# Minibinder design against a putative 4-hydroxy-4-methyl-2-oxoglutarate aldolase

The target was a putative 4-hydroxy-4-methyl-2-oxoglutarate aldolase from bacteria.

Target sequence: MKKIINPRPQIDEAKIKPFRDMADVLSLSCVVGDAMQRNQVMRHDMKPKAANKKIIGPAITVKLTAGDIVDCLEVFEVVKPGDVIVIDAFGETETSIWGGLMSGLARNAGVAGAVIDGSCRDTDESRMLDFPITAKVSSPRAAHTAYSGRKEPIEINVPISCGGVIVHPGDLIVADEIGVAVVPYDRLEEVYALAREQADKEIATREEILKGATVEELLRKFGRI

Starting binder sequence: RKLTAADFDRAEAIEGREGAEYLFETLVGAGGDVSEEEFEESLARYARIFARVMKLKRDREAQ

Backbone model:
């Protein structure tokens, strides 16, 4: 069966960890998207389908062929704990390319979650495993798993399209209940600084609102600056 | 050749039941007839993948 497995990119975990430390920031995908001037945000239909927790980590990319998941398991040759498996399944909404077995293996490998430009199934099983999946839809229809007559290879760790965004291996995924933001690896430090600044300002503003601050007081404290 | 219950038992002994089921679903879709080489190659591949996943799990649990 045809496949191409590129090595895991070199990833400086010191650049990733600051974003993981933002896991409790409300509307994190929005904050990160704002830091990139609203760019690098996946289409609105990329939504959580399983466990209710955020997905934050570097992308390990998979480019499938239509309706074929044979050799998708080869992604486990290259993942490390904290990675995010990101799959280009061509936006196929009727045939699922991720099920309960994949979630079990991914969780055991320490994968932070999966982001699928396509369909998934067994979302109840994945939720029981506390494994988060973001996808376009869910469908009970399985993909062909047992045989592939494909002439084109599936490819691991290549640039892919996912939810209308180009994702390179090693790019940071930030997925929450709202959506998915993708931070290019070479912009991690820049985007973190901007996102951290915005998050801090929003936290301070929210605290003042909860204390009953008036619009005038908020403008004086935060808005004249 | 056609896959047998003995083939399943052998795969289960190496990969556990989930791995054996996945292997058999994969090979049955190939028309139910596989060469000995194809069977052995598939078994070795899935055994390697499952072993790596379990190693990653054990390494995290030891921390």
């Amino acid at each position: 069966m045809k496949k191409i497995i590129n090595p895991r990119p070199q990833i400086d975990e010191a650049k990733i960890k600051p974003f993981r430390d933002m896991a409790d920031v409300l509307s994190l995908s929005c904050v990160v998207g704002d830091a990139m001037q609203r760019n690098q945000v996946m289409r609105h239909d990329m939504k959580p389908k399983a466990a209710n927790k955020k997905i934050i980590g570097p992308a390990i990319t998979v480019k499938l062929t239509a309706g074929d998941i044979v050799d998708c398991l080869e992604v486990f040759e290259v993942v490390k704990p904290g990675d995010v498996i990101v799959i280009d399944a061509f936006g196929e909404t009727e045939t699922s390319i991720w099920g309960g077995l994949m979630s079990g293996l991914a969780r055991n490998a320490g994968v932070a979650g999966a982001v699928i430009d396509g369909s998934c199934r067994d979302t109840d099983e994945s939720r029981m495993l506390d494994f988060p999946i973001t996808a376009k839809v869910s469908s009970p229809r399985a993909a062909h798993t047992a045989y592939s007559g494909r002439k084109e290879p599936i490819e691991i760790n290549v640039p892919i399209s996912c939810g209308g965004v180009i994702v390179h291996p090693g790019d940071l995924i930030v997925a929450d209940e709202i959506g998915v933001a993708v931070v290019p690896y070479d912009r991690l430090e820049e985007v973190y600084a901007l996102a951290r600044e915005q998050a801090d300002k929003e936290i301070a503003t929210r605290e003042e609102i909860l204390k009953g601050a008036t619009v005038e007081e908020l403008l004086r404290k935060f808005g004249r600056i | 050749r056609k896959l047998t219950a003995a083939d399943f038992d052998r795969a289960e002994a190496i990969e556990g039941r989930e791995g054996a089921e996945y292997l058999f679903e994969t090979l049955v879709g190939a028309g139910g007839d596989v060469s000995e080489e194809e069977f052995e190659e598939s078994l070795a591949r899935y055994a390697r993948i499952f072993a790596r996943v379990m190693k990653l799990k054990r390494d995290r649990e030891a921390q």

All structures here were computed models, and the binding outcomes were predicted from them rather than measured.

## Step 1: A30Q and F50P

With A30Q and F50P introduced, the binder's predicted affinity fell far below that of the starting design. In the binder, Ala30 on helix 2 had only grazed target Ala146 and Tyr147, while Phe50 on helix 3 had rested against target Leu105. The variant could not be placed reliably on the target. Proline lacks the backbone NH that a helix needs and may have distorted helix 3, though neither swap was tested alone.

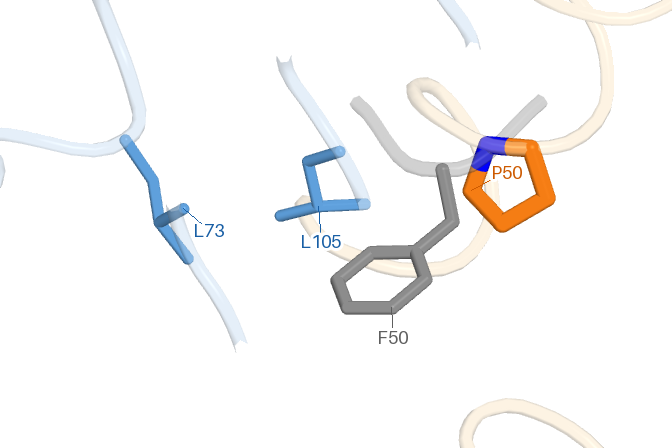
F50P near target Leu73 and Leu105, with the variant overlaid on the earlier pose, the old side chain gray, the new one orange and target residues blue. These views use one predicted model apiece and draw its polar contacts as dashes; the text counts only contacts that most of the models share.

## Step 2: E15M and T26F

E15M and T26F made the design a tighter binder than the start, according to the prediction. Binder position 15, on helix 1, made no lasting target contact before or after. On helix 2, Thr26 had touched target Ala146, whereas Phe26 lay against target Leu101 and Thr145. The pose shifted, and binder Arg45 gained contact with target Leu73. The ring may have covered more nonpolar surface, but the gain belonged to the pair. Both swaps were carried forward, making this design the current lead.

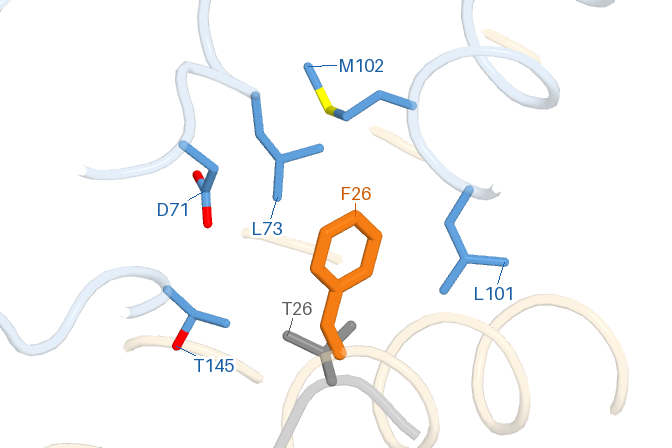
T26F near target Leu73, Leu101 and Thr145, with the old binder overlaid on the new pose.

## Step 3: K2R and F26A

Carrying K2R and F26A, the binder was essentially unchanged in predicted binding relative to the current lead. Binder position 2, in a loop, stayed out of steady contact. Ala26 lost the ring's packing and only brushed target Thr145 and Ala146. Binder Phe50 picked up target Leu105, while binder Glu38 left target Tyr147. The ring at 26 thus appeared dispensable, perhaps because nearby packing adjusted. Neither swap was kept.

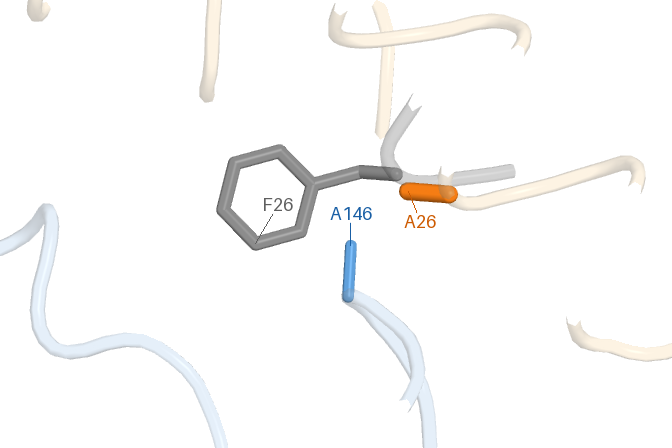
F26A beside target Ala146, with the old binder overlaid on the new pose.

## Step 4: E25I and R52H

E25I and R52H gave a worse predicted binder than the current lead. On binder helix 2, Ile25 touched target Leu101 as Glu25 had. On helix 3, Arg52 had hydrogen-bonded to the backbone of target Phe76, Glu77 and Val79, where a helix ends, but His52 merely leaned on Glu77. Arginine can donate to several exposed carbonyls at once, and histidine was probably too short to do the same.

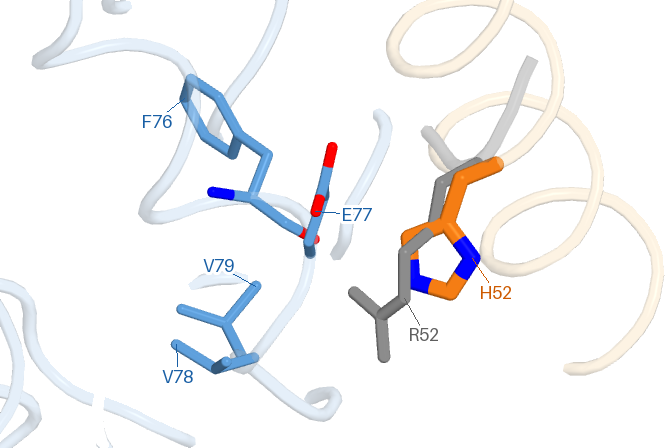
R52H with target Phe76, Glu77, Val78 and Val79.

## Step 5: R48T and K57L

Once R48T and K57L were introduced, computed affinity dropped sharply from that of the current lead. Both positions lay on binder helix 3, where Arg48 had formed a salt bridge with target Glu77 and Lys57 had lain against target Asn108. No dependable binding pose emerged. Removing two positive charges, one of them paired with an acidic residue, may have weakened the attraction, but the separate costs were unknown.

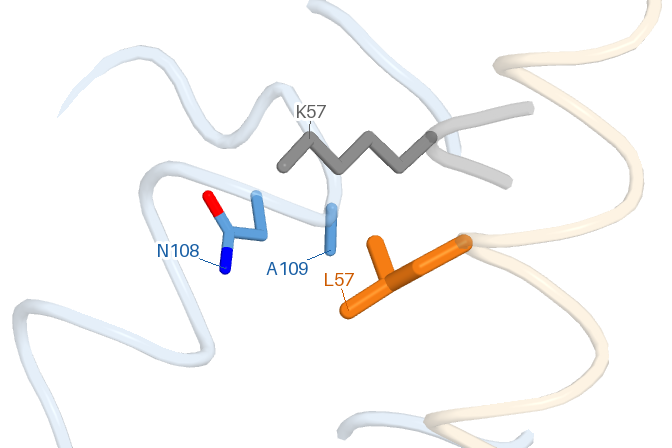
K57L with target Asn108 and Ala109.

## Step 6: F26A and S42T

F26A and S42T were predicted to leave the binder neither tighter nor looser than the current lead. Binder Ala26 skimmed the target loop from Thr145 to Tyr147, and Thr42 on helix 3 lost the faint contact that Ser42 had made with that tyrosine. In a shifted pose, binder Ile49 met target Glu74 and binder Phe50 met target Leu105, while binder Glu38 and Arg45 lost some packing. These exchanges may have balanced out, and the current lead stayed in place.

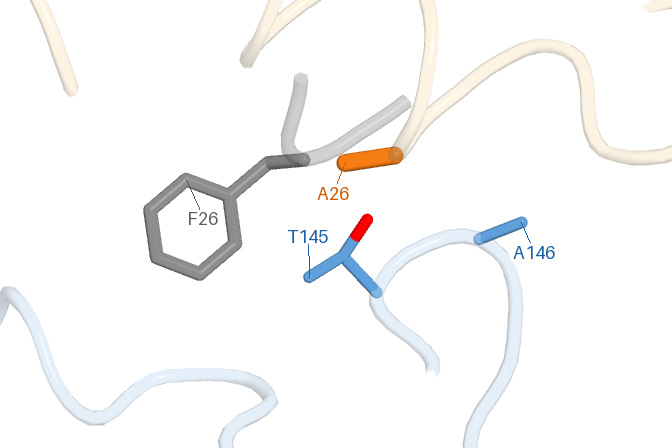
F26A near target Thr145 and Ala146, with the old binder overlaid on the new pose.

## Step 7: E38V and V53D

Carrying E38V and V53D, the binder was severely impaired in modelled binding compared with the current lead. On binder helix 3, Glu38 had touched target Tyr147, and Val53 had nestled among target Phe76, Leu105, Asn108 and Ala109. The variant's position on the target was uncertain. Burying a charged aspartate in that largely nonpolar pocket seemed the likelier problem, although E38V could have contributed.

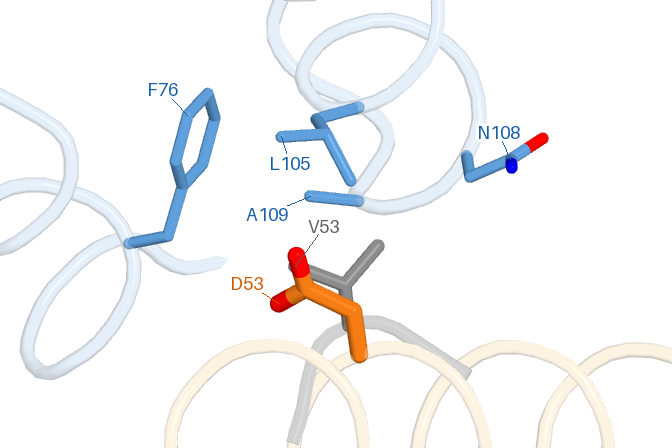
V53D among target Phe76, Leu105, Asn108 and Ala109, with the variant overlaid on the earlier pose.

## Step 8: R45G and L56E

R45G and L56E produced a far worse predicted binder than the current lead. On binder helix 3, Arg45 had made salt bridges with target Asp71 and Glu74 and packed against Leu73 and Ala146, while binder Leu56 had covered target Ala109. Neither replacement held a steady contact, and binder Arg52 and Arg60 lost part of their hydrogen bonding to the target backbone. Glycine may have loosened the helix, and glutamate was probably a poor partner for a nonpolar spot.

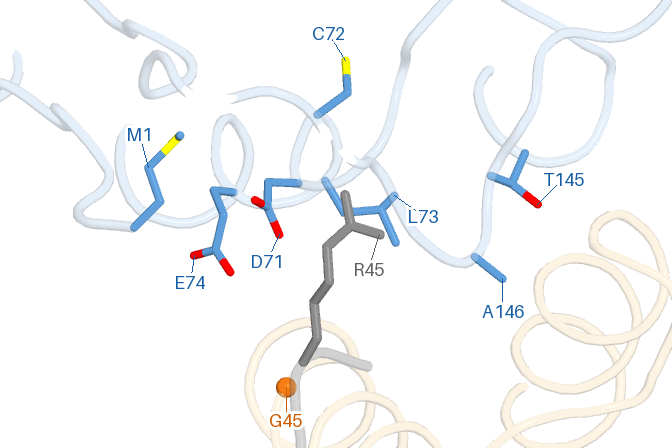
R45G with target Asp71, Leu73, Glu74 and Ala146.

## Step 9: R45I and V53Y

With R45I and V53Y in place, expected affinity fell steeply against the current lead. The model gave no trustworthy pose from which to read new contacts. Isoleucine at binder position 45 could not form the salt bridges to target Asp71 and Glu74. Tyrosine at 53 was plausibly too large for the space that valine had filled between target Phe76 and Leu105, though its effect was not isolated.

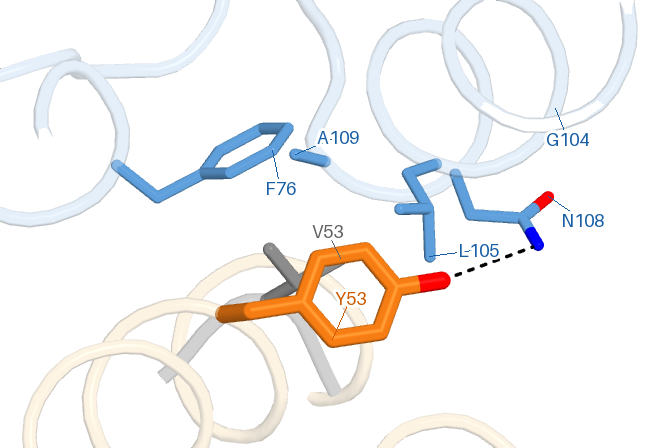
V53Y with target Phe76, Leu105, Asn108 and Ala109.

## Step 10: E38W and R52F

E38W and R52F made the design a looser binder than the current lead in the model. Binder Trp38 contacted target Ala146 in place of Tyr147 and hydrogen-bonded to the alanine's backbone. Binder Phe52 lay against target Phe76 and Glu77, but its ring had no donor for the backbone hydrogen bonds that arginine had made. The new contacts apparently did not cover that loss.

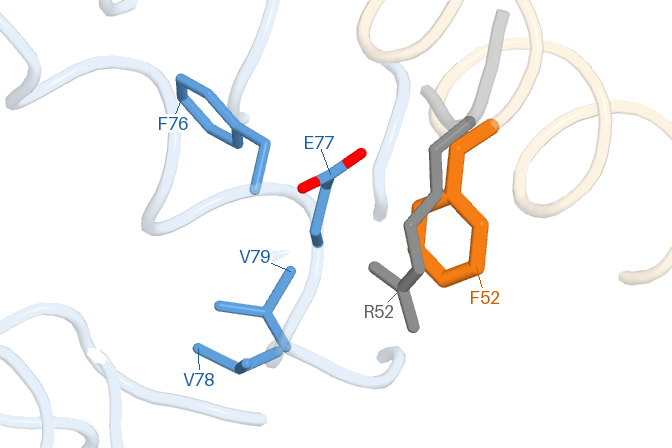
R52F with target Phe76, Glu77, Val78 and Val79.

## Step 11: S42V and R52M

Bearing S42V and R52M, the binder was weaker in predicted binding than the current lead. Binder Val42 lost the marginal contact with target Tyr147. Binder Met52 still touched target Glu77 but made no hydrogen bonds to the backbone, and binder Arg48 stopped packing against the same glutamate. Methionine is long and flexible, so the result suggested that reach alone was not enough at 52.

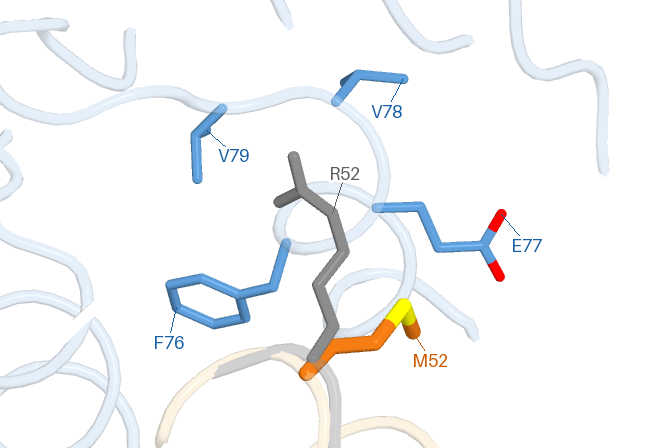
R52M beside the target stretch from Phe76 to Val79.

## Step 12: R45K and R52K

R45K and R52K yielded a worse computed binder than the current lead. The pose moved, and binder Lys45 kept the salt bridge to target Glu74 but not to Asp71. Binder Lys52 hydrogen-bonded to the backbone of target Glu77, leaving out Phe76 and Val79. Both swaps preserved charge, which pointed to arginine's broad, branched head group as the useful feature at one or both sites.

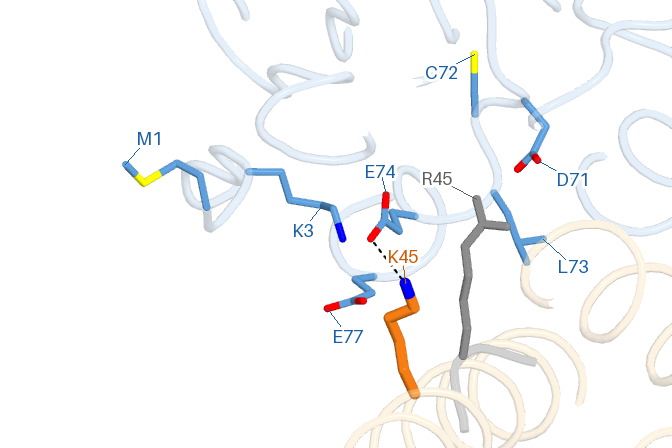
R45K with target Lys3, Asp71, Leu73 and Glu74.

## Step 13: E25R and Y46F

With E25R and Y46F introduced, predicted affinity rose above that of the current lead. Binder Glu25 had only rested on target Leu101. Arg25 lay along target Gly100 and Leu101 and formed salt bridges with target Asp122 and Glu125. On binder helix 3, Phe46 contacted target Leu73 just as Tyr46 had. Binder Tyr22 also gained target Gly104, and binder Phe26 gained target Leu73.

Turning a negative charge positive beside an acidic patch was the most evident explanation, although removing the hydroxyl at 46 may also have helped. Both swaps were carried forward into the current lead.

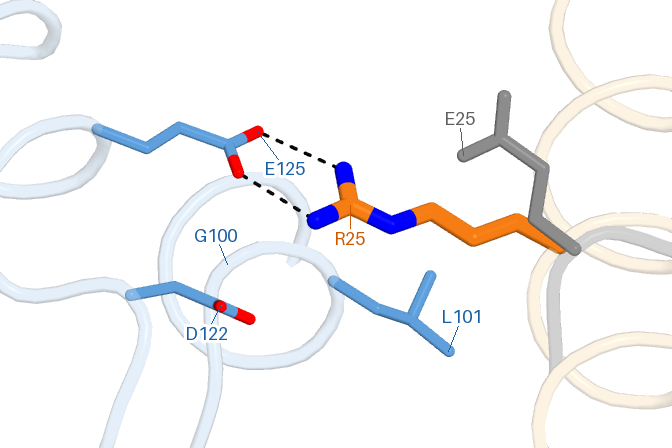
E25R with target Gly100, Leu101, Asp122 and Glu125.

## Step 14: F26L and R45M

F26L and R45M were expected to leave binding about as tight as in the current lead. Binder Leu26 retained the ring's contacts with target Leu73, Leu101 and Thr145 and added Tyr147. Binder Met45 also touched target Tyr147, giving up the salt bridges to target Asp71 and Glu74 but removing a positive charge from beside target Lys3. Extra packing and less repulsion may have offset the lost bridges. Neither swap was kept.

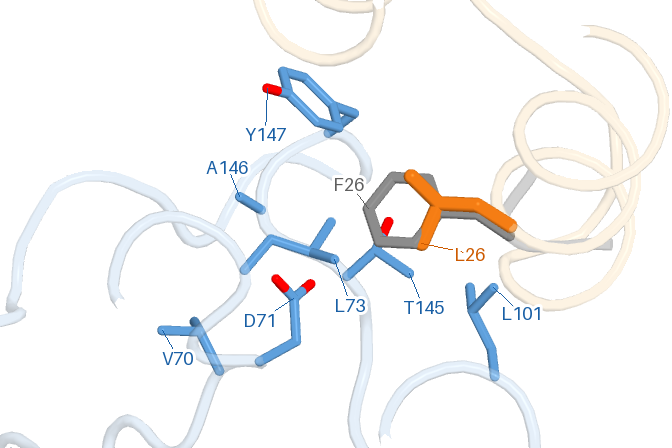
F26L with target Leu73, Leu101, Thr145 and Tyr147.

## Step 15: R25E and F26Y

Carrying R25E and F26Y, the binder was impaired in predicted binding relative to the current lead. Binder Glu25 had no stable contact, so the salt bridges to target Asp122 and Glu125 were gone. Binder Tyr26 only grazed target Val70, Leu73, Thr145 and Ala146, and lost Leu101. This supported a role for positive charge at 25, though the added hydroxyl at 26 may also have fitted poorly.

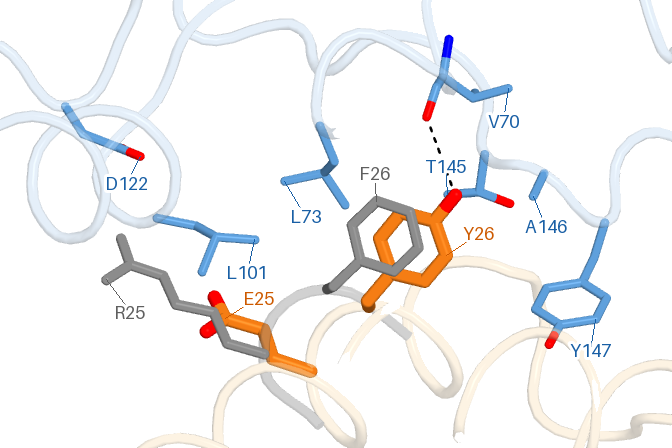
F26Y and R25E with target Leu73, Leu101, Asp122 and Thr145.

## Step 16: Y22W and L27P

Y22W and L27P, both on binder helix 2, gave a worse modelled binder than the current lead. Trp22 touched target Leu101, Gly104 and Leu105 as tyrosine had, and Pro27 reached target Thr145, whereas Leu27 had lacked a steady partner. However, binder Arg25 lost its packing against target Gly100 and Leu101 and its salt bridge to Asp122. A proline bend or the bulkier ring could have displaced it.

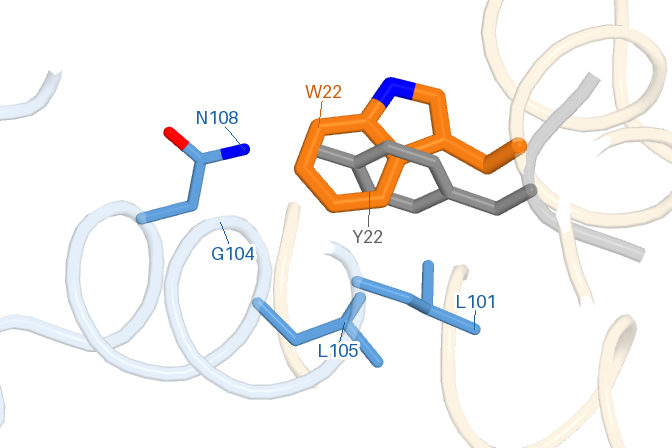
Y22W with target Leu101, Gly104, Leu105 and Asn108.

## Step 17: R52W and L56W

After R52W and L56W were introduced, computed affinity fell far below that of the current lead. No convincing pose was found. Binder Arg52 had bonded to the target backbone around Glu77, and binder Leu56 had rested on target Ala109. Two tryptophans one helical turn apart may have crowded this surface while also removing arginine's hydrogen bonds.

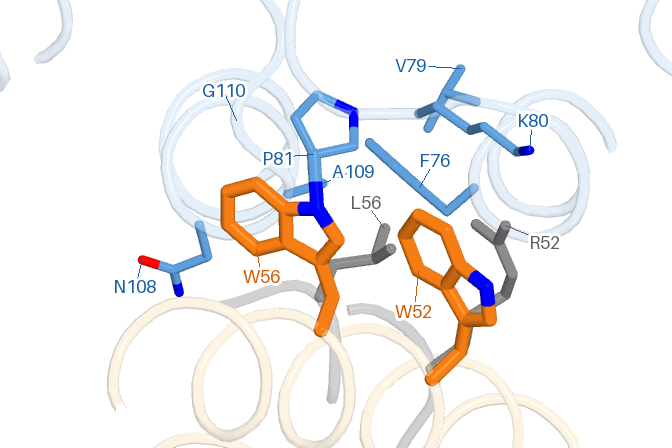
R52W and L56W with target Phe76, Val79, Pro81 and Ala109.

## Final design: E15M, E25R, T26F and Y46F

The best design came from step 13 and also carried the swaps from step 2. It was predicted to bind far better than the start, and its interface was modelled with confidence.

Final binder sequence: RKLTAADFDRAEAIMGREGAEYLFRFLVGAGGDVSEEEFEESLARFARIFARVMKLKRDREAQ

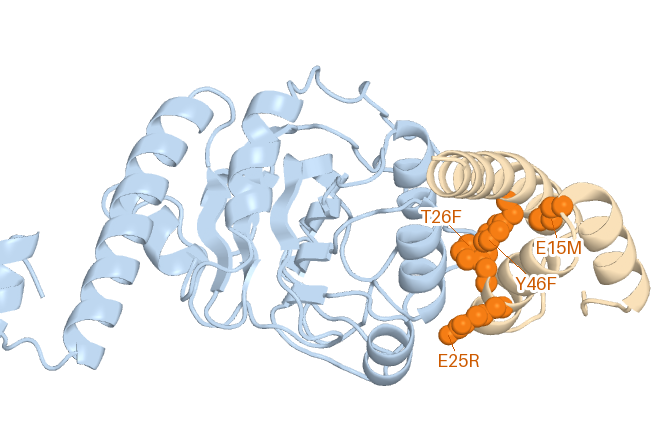
The whole final complex, with the target pale blue, the binder pale orange and the side chains changed by E15M, E25R, T26F and Y46F as orange spheres.

## What the target wanted from a binder

On binder helix 3, the predictions favored nonpolar side chains at 46, 49, 53 and 56, covering the target surface formed by Leu73, Phe76, Leu105 and Ala109. Compact valine suited the pocket at 53. They also favored arginine at 52 for hydrogen bonding to the target backbone: every variant that replaced it did worse, even with lysine, although each carried a second swap. Binder Arg48 paired with target Glu74 and Glu77, binder Lys57 rested on target Asn108, and binder Arg60, which was never varied, bonded to the backbone of target Asn108 and Ala109.

On binder helix 2, the predictions favored arginine at 25 facing target Asp122 and Glu125, with binder Tyr22 lying over target Leu101 and Leu105. Position 26 was more permissive, as variants with alanine or leucine matched those with phenylalanine. Methionine was likewise tolerated at helix 3 position 45 alongside Leu26.

Judging from paired swaps, the things to avoid were proline or glycine within the contacting helices, acidic residues at 25, 53 or 56, large aromatics at 52, 53 or 56, and removing the positive charges at 48 and 57 together.